# Recognition of an alpha amylase C-terminal domain protein by a helical minibinder

The target was an alpha amylase C-terminal domain-containing protein from Clostridium estertheticum, possibly a single domain of it.

Target sequence: MGGELGQFIEWNPNNGLDWLLLEYPMHKKLQQYTKALNEFYKDEKALWQKHHTSDGFDWIDPNNSNQSVISFARIGYYRDDYLIVVCNFSLVSYEAYKVGVPELVNYVEVFNSDNSMFGGNNKLNNKIILPILKKWNNKPYSINITLPALSIIFIKKEKHDVLLKASIY

The starting minibinder had 63 residues: HHSSRRVSRLIEKLFVLALLVFDVVRGIFGKGEGSSDSEELAAQLARKLRQAAREIERAERRS

This is the structural model for those sequences.
Amino acid sequence: MGGELGQFIEWNPNNGLDWLLLEYPMHKKLQQYTKALNEFYKDEKALWQKHHTSDGFDWIDPNNSNQSVISFARIGYYRDDYLIVVCNFSLVSYEAYKVGVPELVNYVEVFNSDNSMFGGNNKLNNKIILPILKKWNNKPYSINITLPALSIIFIKKEKHDVLLKASIY
Amino acid sequence: HHSSRRVSRLIEKLFVLALLVFDVVRGIFGKGEGSSDSEELAAQLARKLRQAAREIERAERRS
Repeated sequence: MGGELGQFIEWNPNNGLDWLLLEYPMHKKLQQYTKALNEFYKDEKALWQKHHTSDGFDWIDPNNSNQSVISFARIGYYRDDYLIVVCNFSLVSYEAYKVGVPELVNYVEVFNSDNSMFGGNNKLNNKIILPILKKWNNKPYSINITLPALSIIFIKKEKHDVLLKASIY
Repeated sequence: HHSSRRVSRLIEKLFVLALLVFDVVRGIFGKGEGSSDSEELAAQLARKLRQAAREIERAERRS
């Protein structure tokens, strides 16, 4: 299995993803990931819809060849409603991986494929992610995240408490 | 025995990552959207998955 994996990918260079899916042996885990992803899409459907005229896609780091990481953002109906996606294709976990962000605000992790519910090592970003006043990835600000090996994570802005705002007025 | 179990777990993580990445690309661009950005994202992801597969194979040979 492992010795032929690289050869398998090379035989199907343009369709490697589809072939990997056909060879996936663990139907139960596929069902678990599908269920979790569908529930995530249900809660974040506004970010995946293409109702407005502009494309909802923005590169952050399209090719970090040294670390095998790709990052981008999905923008929903409103420009300030976006989802940051970071994919780590390396066998190395990064403890303080820097990602460029568009705003000087707090961020939160809303999905992590390394969660133990998916059989991962549970390297999560459970705490609020503080912004850094440092330009990165051609974005005016940045954040540091724990980025597990062979994982994908989703990050959103922290939402403000609407009740606090109302009590001031 | 132990090294076989470790490689199997890495292969499992790679397949799961591929599934999630594929679903993210499909969810972002939807059916029938063939923009140059969607094609570039898919190509980059395929290259990275192939690189990860080769790295797992190399790790297997060392064990």

The site combined a hydrophobic surface, including target F72, F89, F111, L150 and I152, with the charges of target K29, R74 and D114. The binder laid two helices across it.

All structures and binding effects described here were computed, and would need experiments to confirm them. Each round made replacements in the incumbent, the best design so far, and these were carried forward only if predicted binding improved.

## Round 1: F22M, R50K

Our model estimated that F22M and R50K left binding about unchanged. Methionine at binder position 22 grazed target L17, as phenylalanine had. Binder K50 gave up the arginine's packing against target I9, suggesting that this contact contributed little.

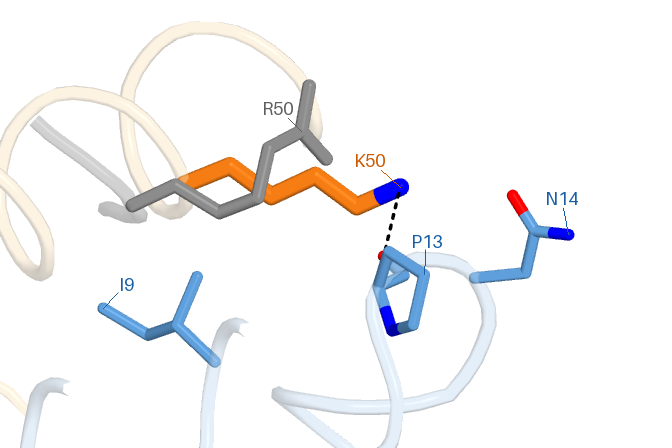
R50K near target I9, P13 and N14, with the old side chain gray, the new one orange and target residues blue. In every panel, a dashed line is a polar contact in that particular model; the text follows the consensus of the predictions, so the two can differ.

## Round 2: L19D, F22E

For L19D and F22E, predicted binding was far lower. Binder L19 had lightly touched target L21 and L30, and binder F22 target L17. Placing two acids near these leucines at once may have been costly, but no reliable complex emerged to show it.

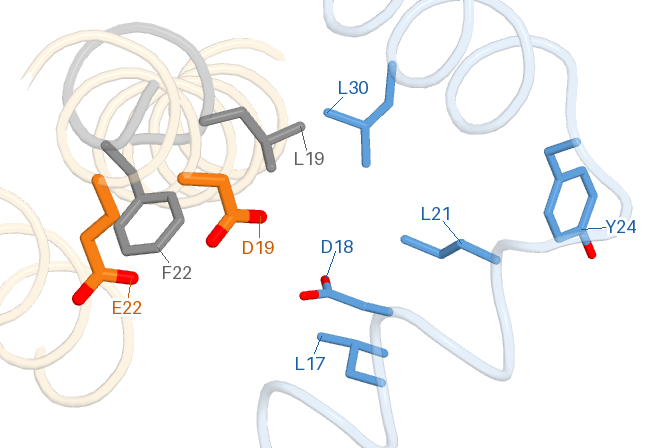
L19D and F22E near target L17, L21 and L30.

## Round 3: A18E, Q44R, K48L, L49E

Following A18E, Q44R, K48L and L49E, the binder was predicted to bind far more weakly, and its placement became uncertain. Binder K48 and L49 had both rested on target F89. A carboxylate at position 49 would plausibly suit that ring poorly, although no replacement was tested alone.

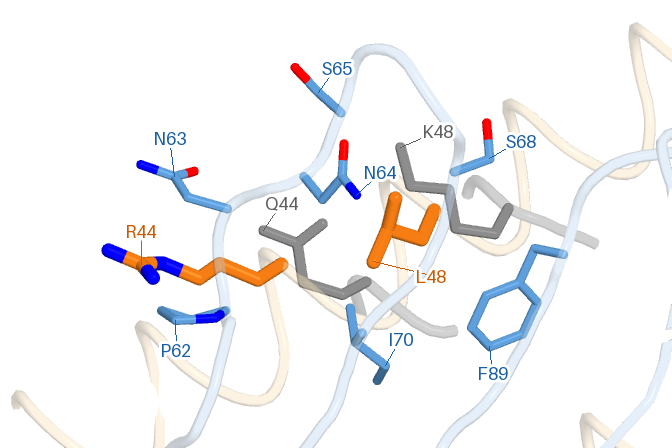
K48L and Q44R near target P62, I70 and F89.

## Round 4: R9L, I28W, Q44L, E57N

With R9L, I28W, Q44L and E57N in place, modelled engagement was worse than the incumbent's. Binder W28 exchanged target F72 for H51 and F57 while keeping R74, and binder L44 gained target W59 and I70. The binder shifted, perhaps to accommodate the bulky indole, and the added packing brought no net benefit.

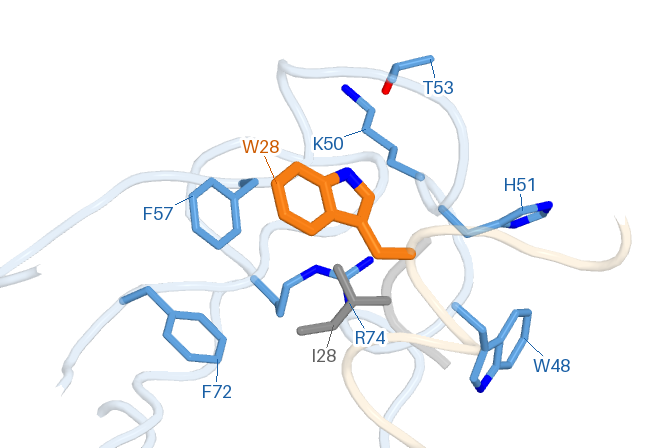
I28W among target H51, F57, F72 and R74.

## Round 5: L10V, E12L, F15I, F22L

The L10V, E12L, F15I, F22L variant was a far weaker predicted binder than the incumbent, with no dependable bound structure. Leucine could not reproduce binder E12's salt bridge to target K29. Smaller side chains at binder positions 10 and 15 may also have loosened packing against target L150, L20 and Y24.

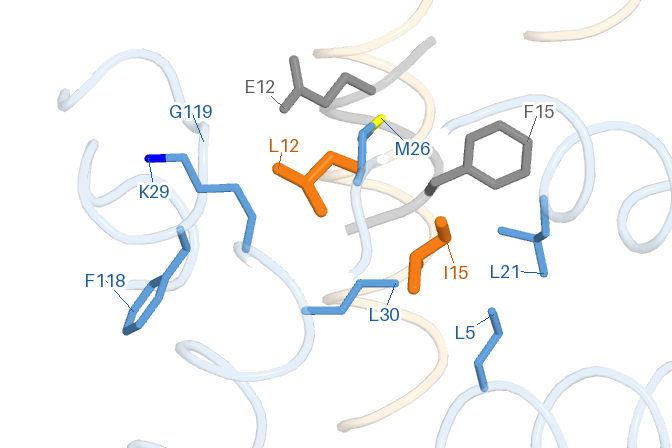
F15I and E12L near target M26, K29 and L30.

## Round 6: V24A, K48I, R50A, A52N

Our model estimated that V24A, K48I, R50A and A52N greatly diminished binding, and it could not place the binder with confidence. Binder V24 had contacted target F72 and F154, while binder A52 lay near target F89 and L150. Trimming the first and making the second polar may have spoiled the hydrophobic fit.

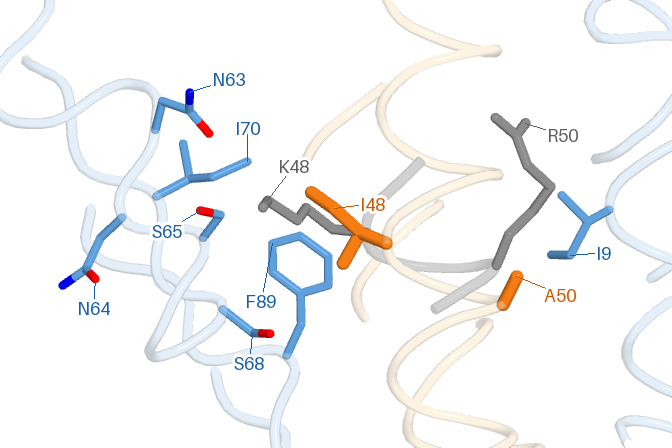
K48I and R50A with target I9, I70 and F89.

## Round 7: E57I, E60A

For E57I and E60A, computed binding was lower. Both binder glutamates had only skimmed the target's N-terminal region. Binder I57 now packed against target L5 and I9, and binder A60 made no lasting contact. Elsewhere, binder I11 lost target M1 and binder F15 traded target Y24 for M26, which may have offset the gain.

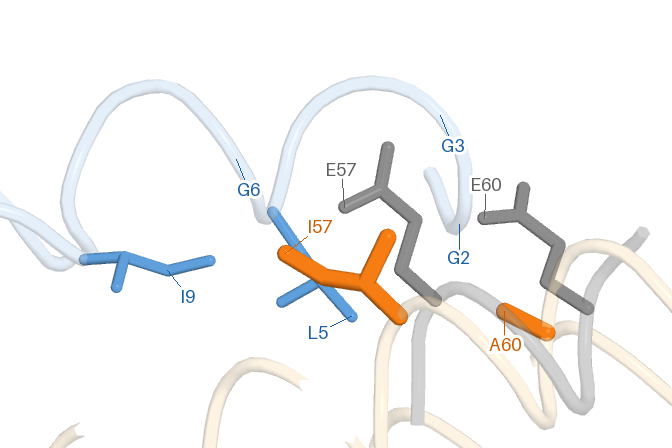
E57I and E60A near target G2, L5 and I9.

## Round 8: I28Q, A53V

Following I28Q and A53V, the binder was expected to bind far more weakly. Binder I28 had leaned on target F72 and R74, and binder A53 on target L5. A polar amide or a bulkier branched side chain could have disturbed these contacts, but the modelled complex was too uncertain to tell.

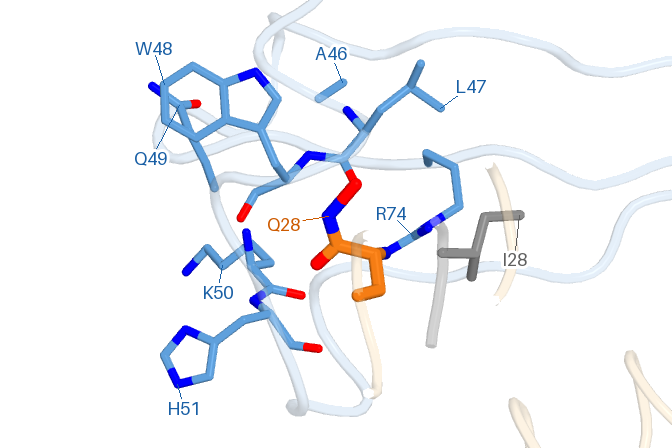
I28Q near target W48, H51 and R74.

## Round 9: L20V, E40Q, E55D

With L20V, E40Q and E55D in place, predicted engagement was better than the incumbent's. Binder V20 kept target L37, F111 and I152 and added F154. Binder Q40 released target W59, while binder D55 stayed on target L91.

The binder shifted, bringing its V16 onto target F118 and its R9 into a hydrogen bond with the backbone of target G120. The shorter valine may have let the first helix seat better, though its effect was not isolated. All three replacements were carried forward.

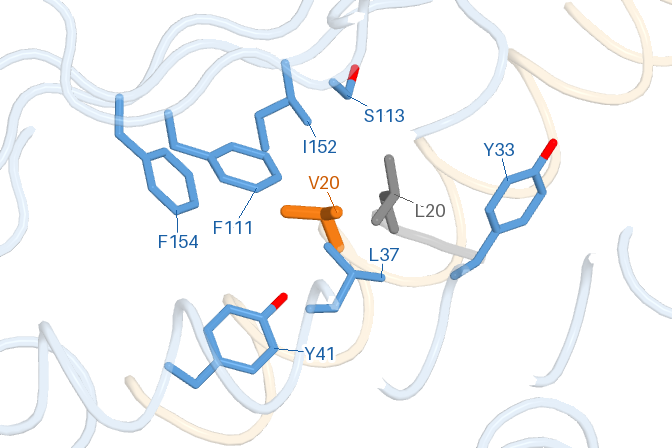
L20V among target L37, F111, I152 and F154.

## Round 10: L14I, I28V, A42R, R50Y

The L14I, I28V, A42R, R50Y variant was computed to be a far weaker binder than the incumbent. Binder position 14 lost target L20, and binder V28 touched target R74 in place of F57 and F72. Binder R42 found no stable partner, and position 50 moved from target N15 and G16 to N14. Lost hydrophobic packing was a likely cause.

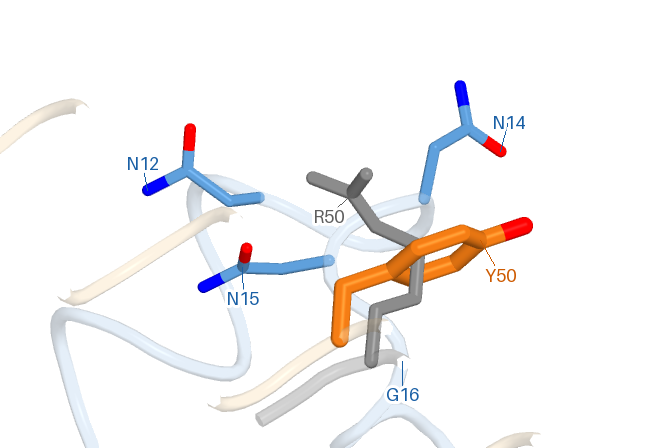
R50Y beside target N12, N14, N15 and G16.

## Round 11: V16Y, R50H

Our model estimated that V16Y and R50H diminished binding. Binder Y16 kept target Y33 and F118, reached K29 and L30, and formed a backbone hydrogen bond with Y33. Binder H50 moved to target N12 and N14. These richer contacts did not explain the decline.

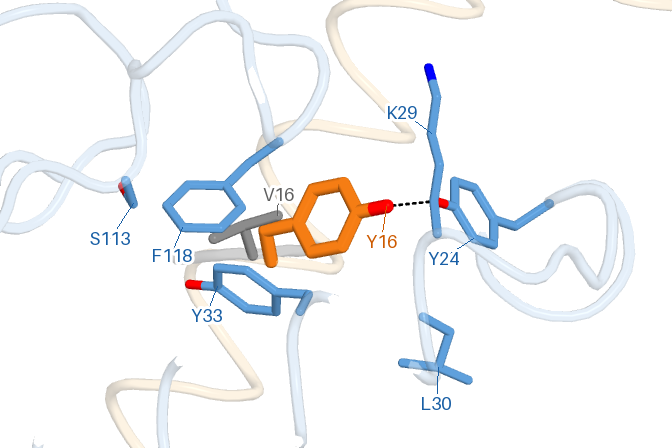
V16Y among target K29, L30, Y33 and F118.

## Round 12: L45M, A59E

For L45M and A59E, predicted binding was higher. Binder L45 had packed against target F89, whereas methionine also reached F72 and C87. Its longer, flexible side chain probably fitted better between the aromatic rings, since binder position 59 remained only lightly in touch with target L91. Both replacements entered the incumbent.

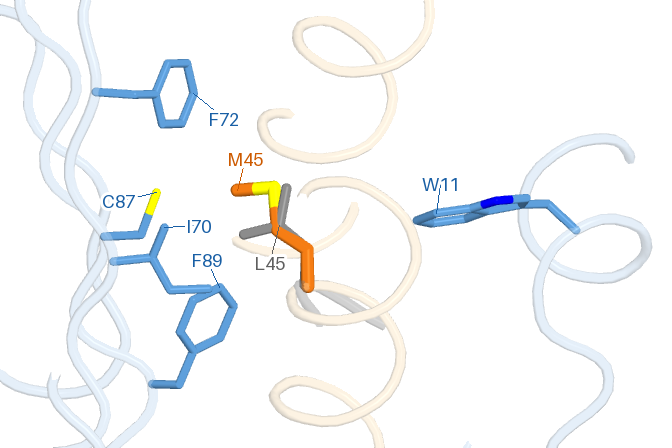
L45M among target F72, C87 and F89.

## Round 13: F15S, Q44M

Following F15S and Q44M, the binder was predicted to bind about as strongly as before. Binder S15 kept target M26 but lost L5, L21 and Y24. Binder M44 exchanged a hydrogen bond to the backbone of target P62 for packing against P62 and I70. Gains and losses may have balanced as the binder shifted.

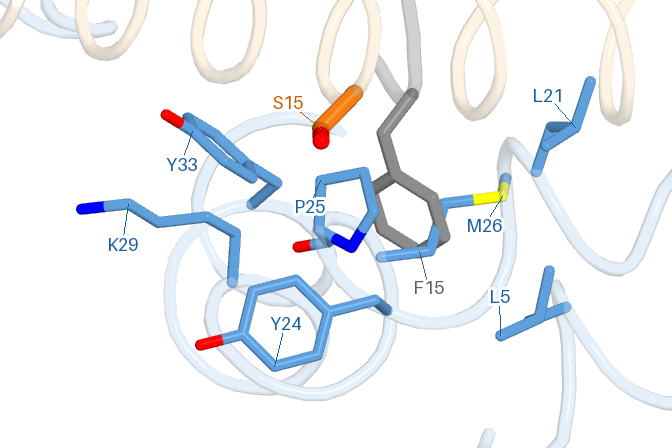
F15S near target L5, L21, Y24 and M26.

## Round 14: E12D, K13E, V20I, K31M

With E12D, K13E, V20I and K31M in place, modelled engagement was far worse than the incumbent's. Binder K13 had formed a salt bridge with target D114 and a hydrogen bond to the backbone of target A149. Glutamate lost both and set a negative charge beside D114, a likely source of repulsion. Binder I20 also lost target F154, while positions 12 and 31 had marginal contact at most.

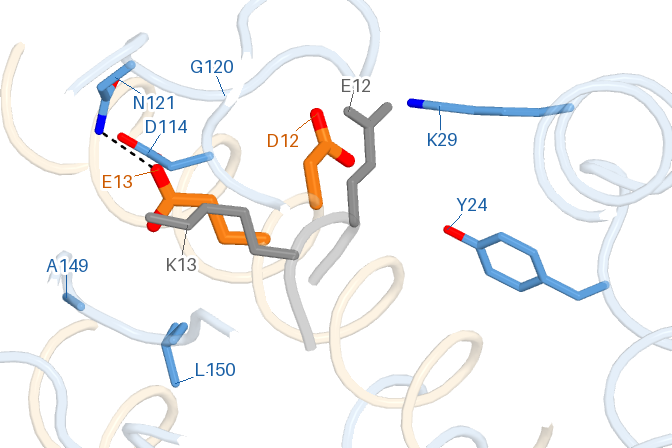
K13E and E12D near target K29, D114, N121 and A149.

## Round 15: R9S, K31L, R50S, E57F

The R9S, K31L, R50S, E57F variant was a weaker predicted binder than the incumbent. The original side chains had only brushed the target, and none of their replacements held a contact. The interface offered little explanation, though removing four charges may have altered longer-range electrostatics or helix stability.

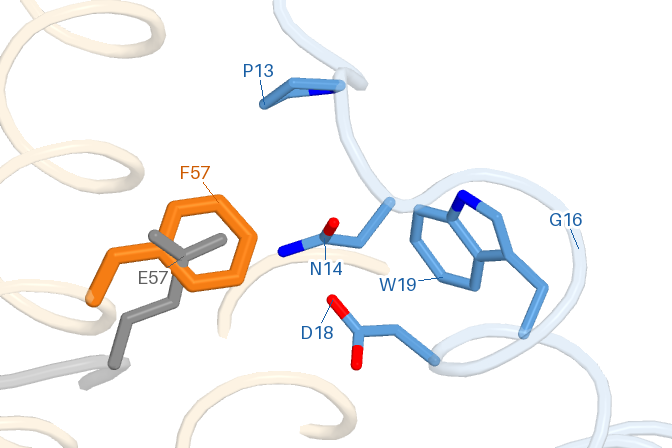
E57F near target P13, G16 and W19.

## Round 16: K13Q, F15Y, V20E, E57A

Our model estimated that K13Q, F15Y, V20E and E57A diminished binding. Binder Q13 reduced the salt bridge with target D114 to a hydrogen bond and lost the bonds to target N121 and A149. Binder E20 put an acid against target L37, F111 and I152, where shedding water would be costly. Either could have contributed, as could binder Y15 turning toward target F8 and I9.

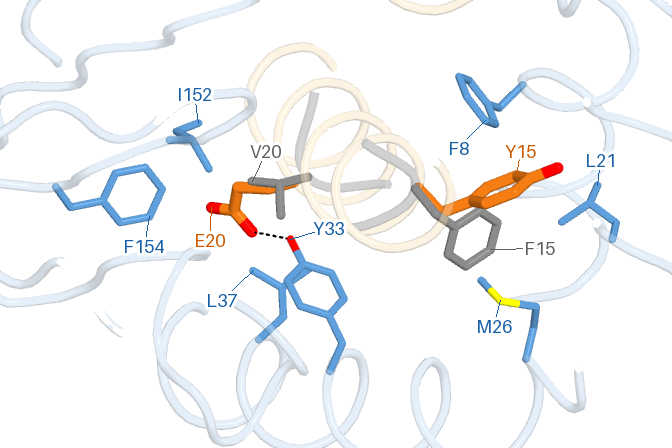
F15Y and V20E with target F8, M26, L37 and I152.

## Round 17: R9S, L19D, D23Q

For R9S, L19D and D23Q, computed binding held about steady. Binder positions 19 and 23 lost their hydrogen bonds to target Y33. However, binder Q23 removed a like charge near target E4 and packed against target Y41, perhaps compensating. L19D, part of the large decline in round 2, was tolerated in this setting.

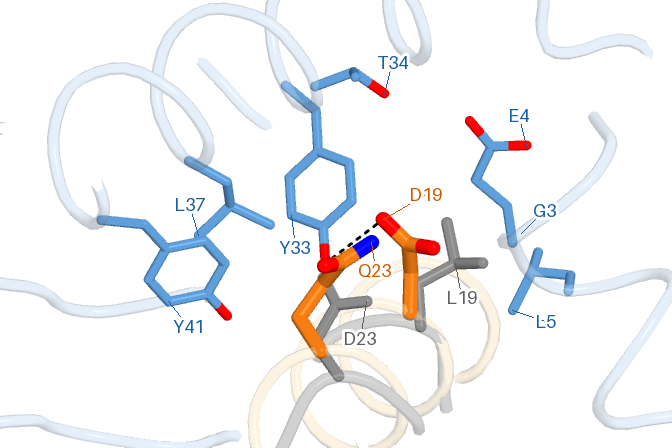
L19D and D23Q near target E4, Y33, L37 and Y41.

## Round 18: F22E, V24I, S38E, A46I

Following F22E, V24I, S38E and A46I, the binder was predicted to bind more strongly. Binder S38 had lacked a steady partner, whereas glutamate formed a salt bridge with target R74 and lay against target F57. As the binder shifted, its position 24 moved from target F72 and F154 to W48, and position 46 from target W11 to P13.

Binder E22 gave up target Q7 and was left with only glancing contacts, which may explain why an acid was acceptable here. The new ion pair was a plausible but unisolated source of the gain. All four replacements were retained.

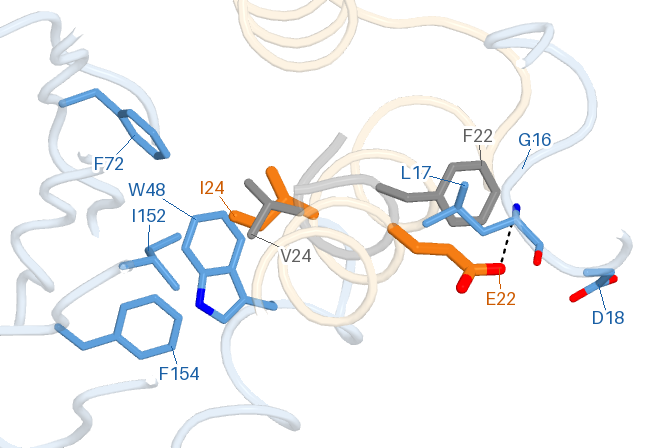
V24I and F22E with target L17, W48, F72 and F154.

## Round 19: A18K, V25I, G27Q

With A18K, V25I and G27Q in place, predicted engagement roughly matched the incumbent's. Binder position 18 exchanged target F8 for W11, and binder Q27 settled against target W48. Binder I11, L14 and I46 lost target M1, F8 and P13 respectively, so the shift seemed merely to redistribute packing.

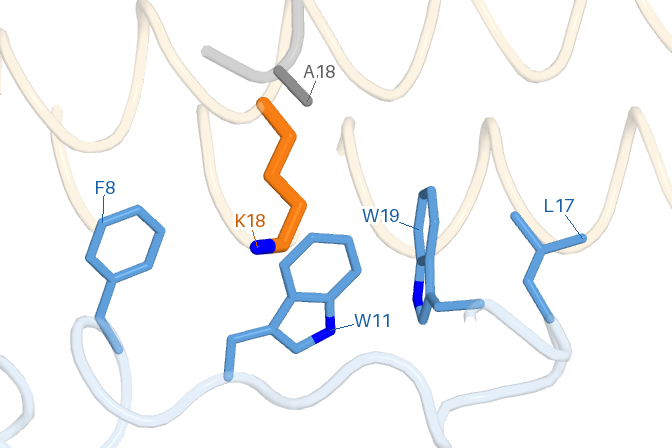
A18K near target F8, W11, L17 and W19.

## The final design and what the predictions favored

The best design came from round 18 and was predicted to bind far better than the start. It carried L20V, E40Q, E55D, L45M, A59E, F22E, V24I, S38E and A46I.

Final sequence: HHSSRRVSRLIEKLFVLALVVEDIVRGIFGKGEGSSDEEQLAAQMIRKLRQAARDIEREERRS

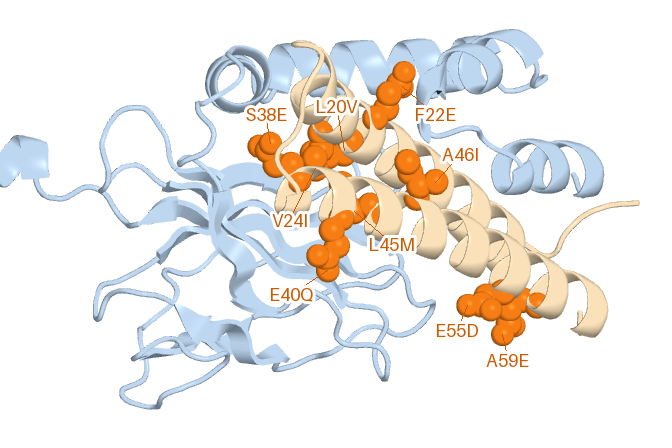
The final complex, with the target pale blue, the binder pale orange and side chains that differ from the start as orange spheres.

The predictions favored a hydrophobic core of moderately sized side chains. In the confidently modelled final complex, binder V16 met target Y33 and F118, binder L17 met target F89, L150 and I152, and binder V20 sat among target L37, F111, I152 and F154. Binder I24 rested on target W48. From the second helix, binder L41 covered target F57, W59 and F72, while binder M45, K48 and L49 converged on target F89.

Around this core, the predictions favored complementary charges. The best supported was lysine at binder position 13, facing target D114. Acids at binder positions 12, 23 and 38 paired with target K29, K45 and R74 respectively.

Because replacements always came in groups, individual liabilities remained inferences. The predictions argued against acids at binder positions 13, 20 and 49, tyrosine at 16, and replacing isoleucine at 28. They gave no reliable reward for extra bulk or contacts alone, favoring instead nonpolar side chains sized to the target's hydrophobic surface and opposite charges along its rim.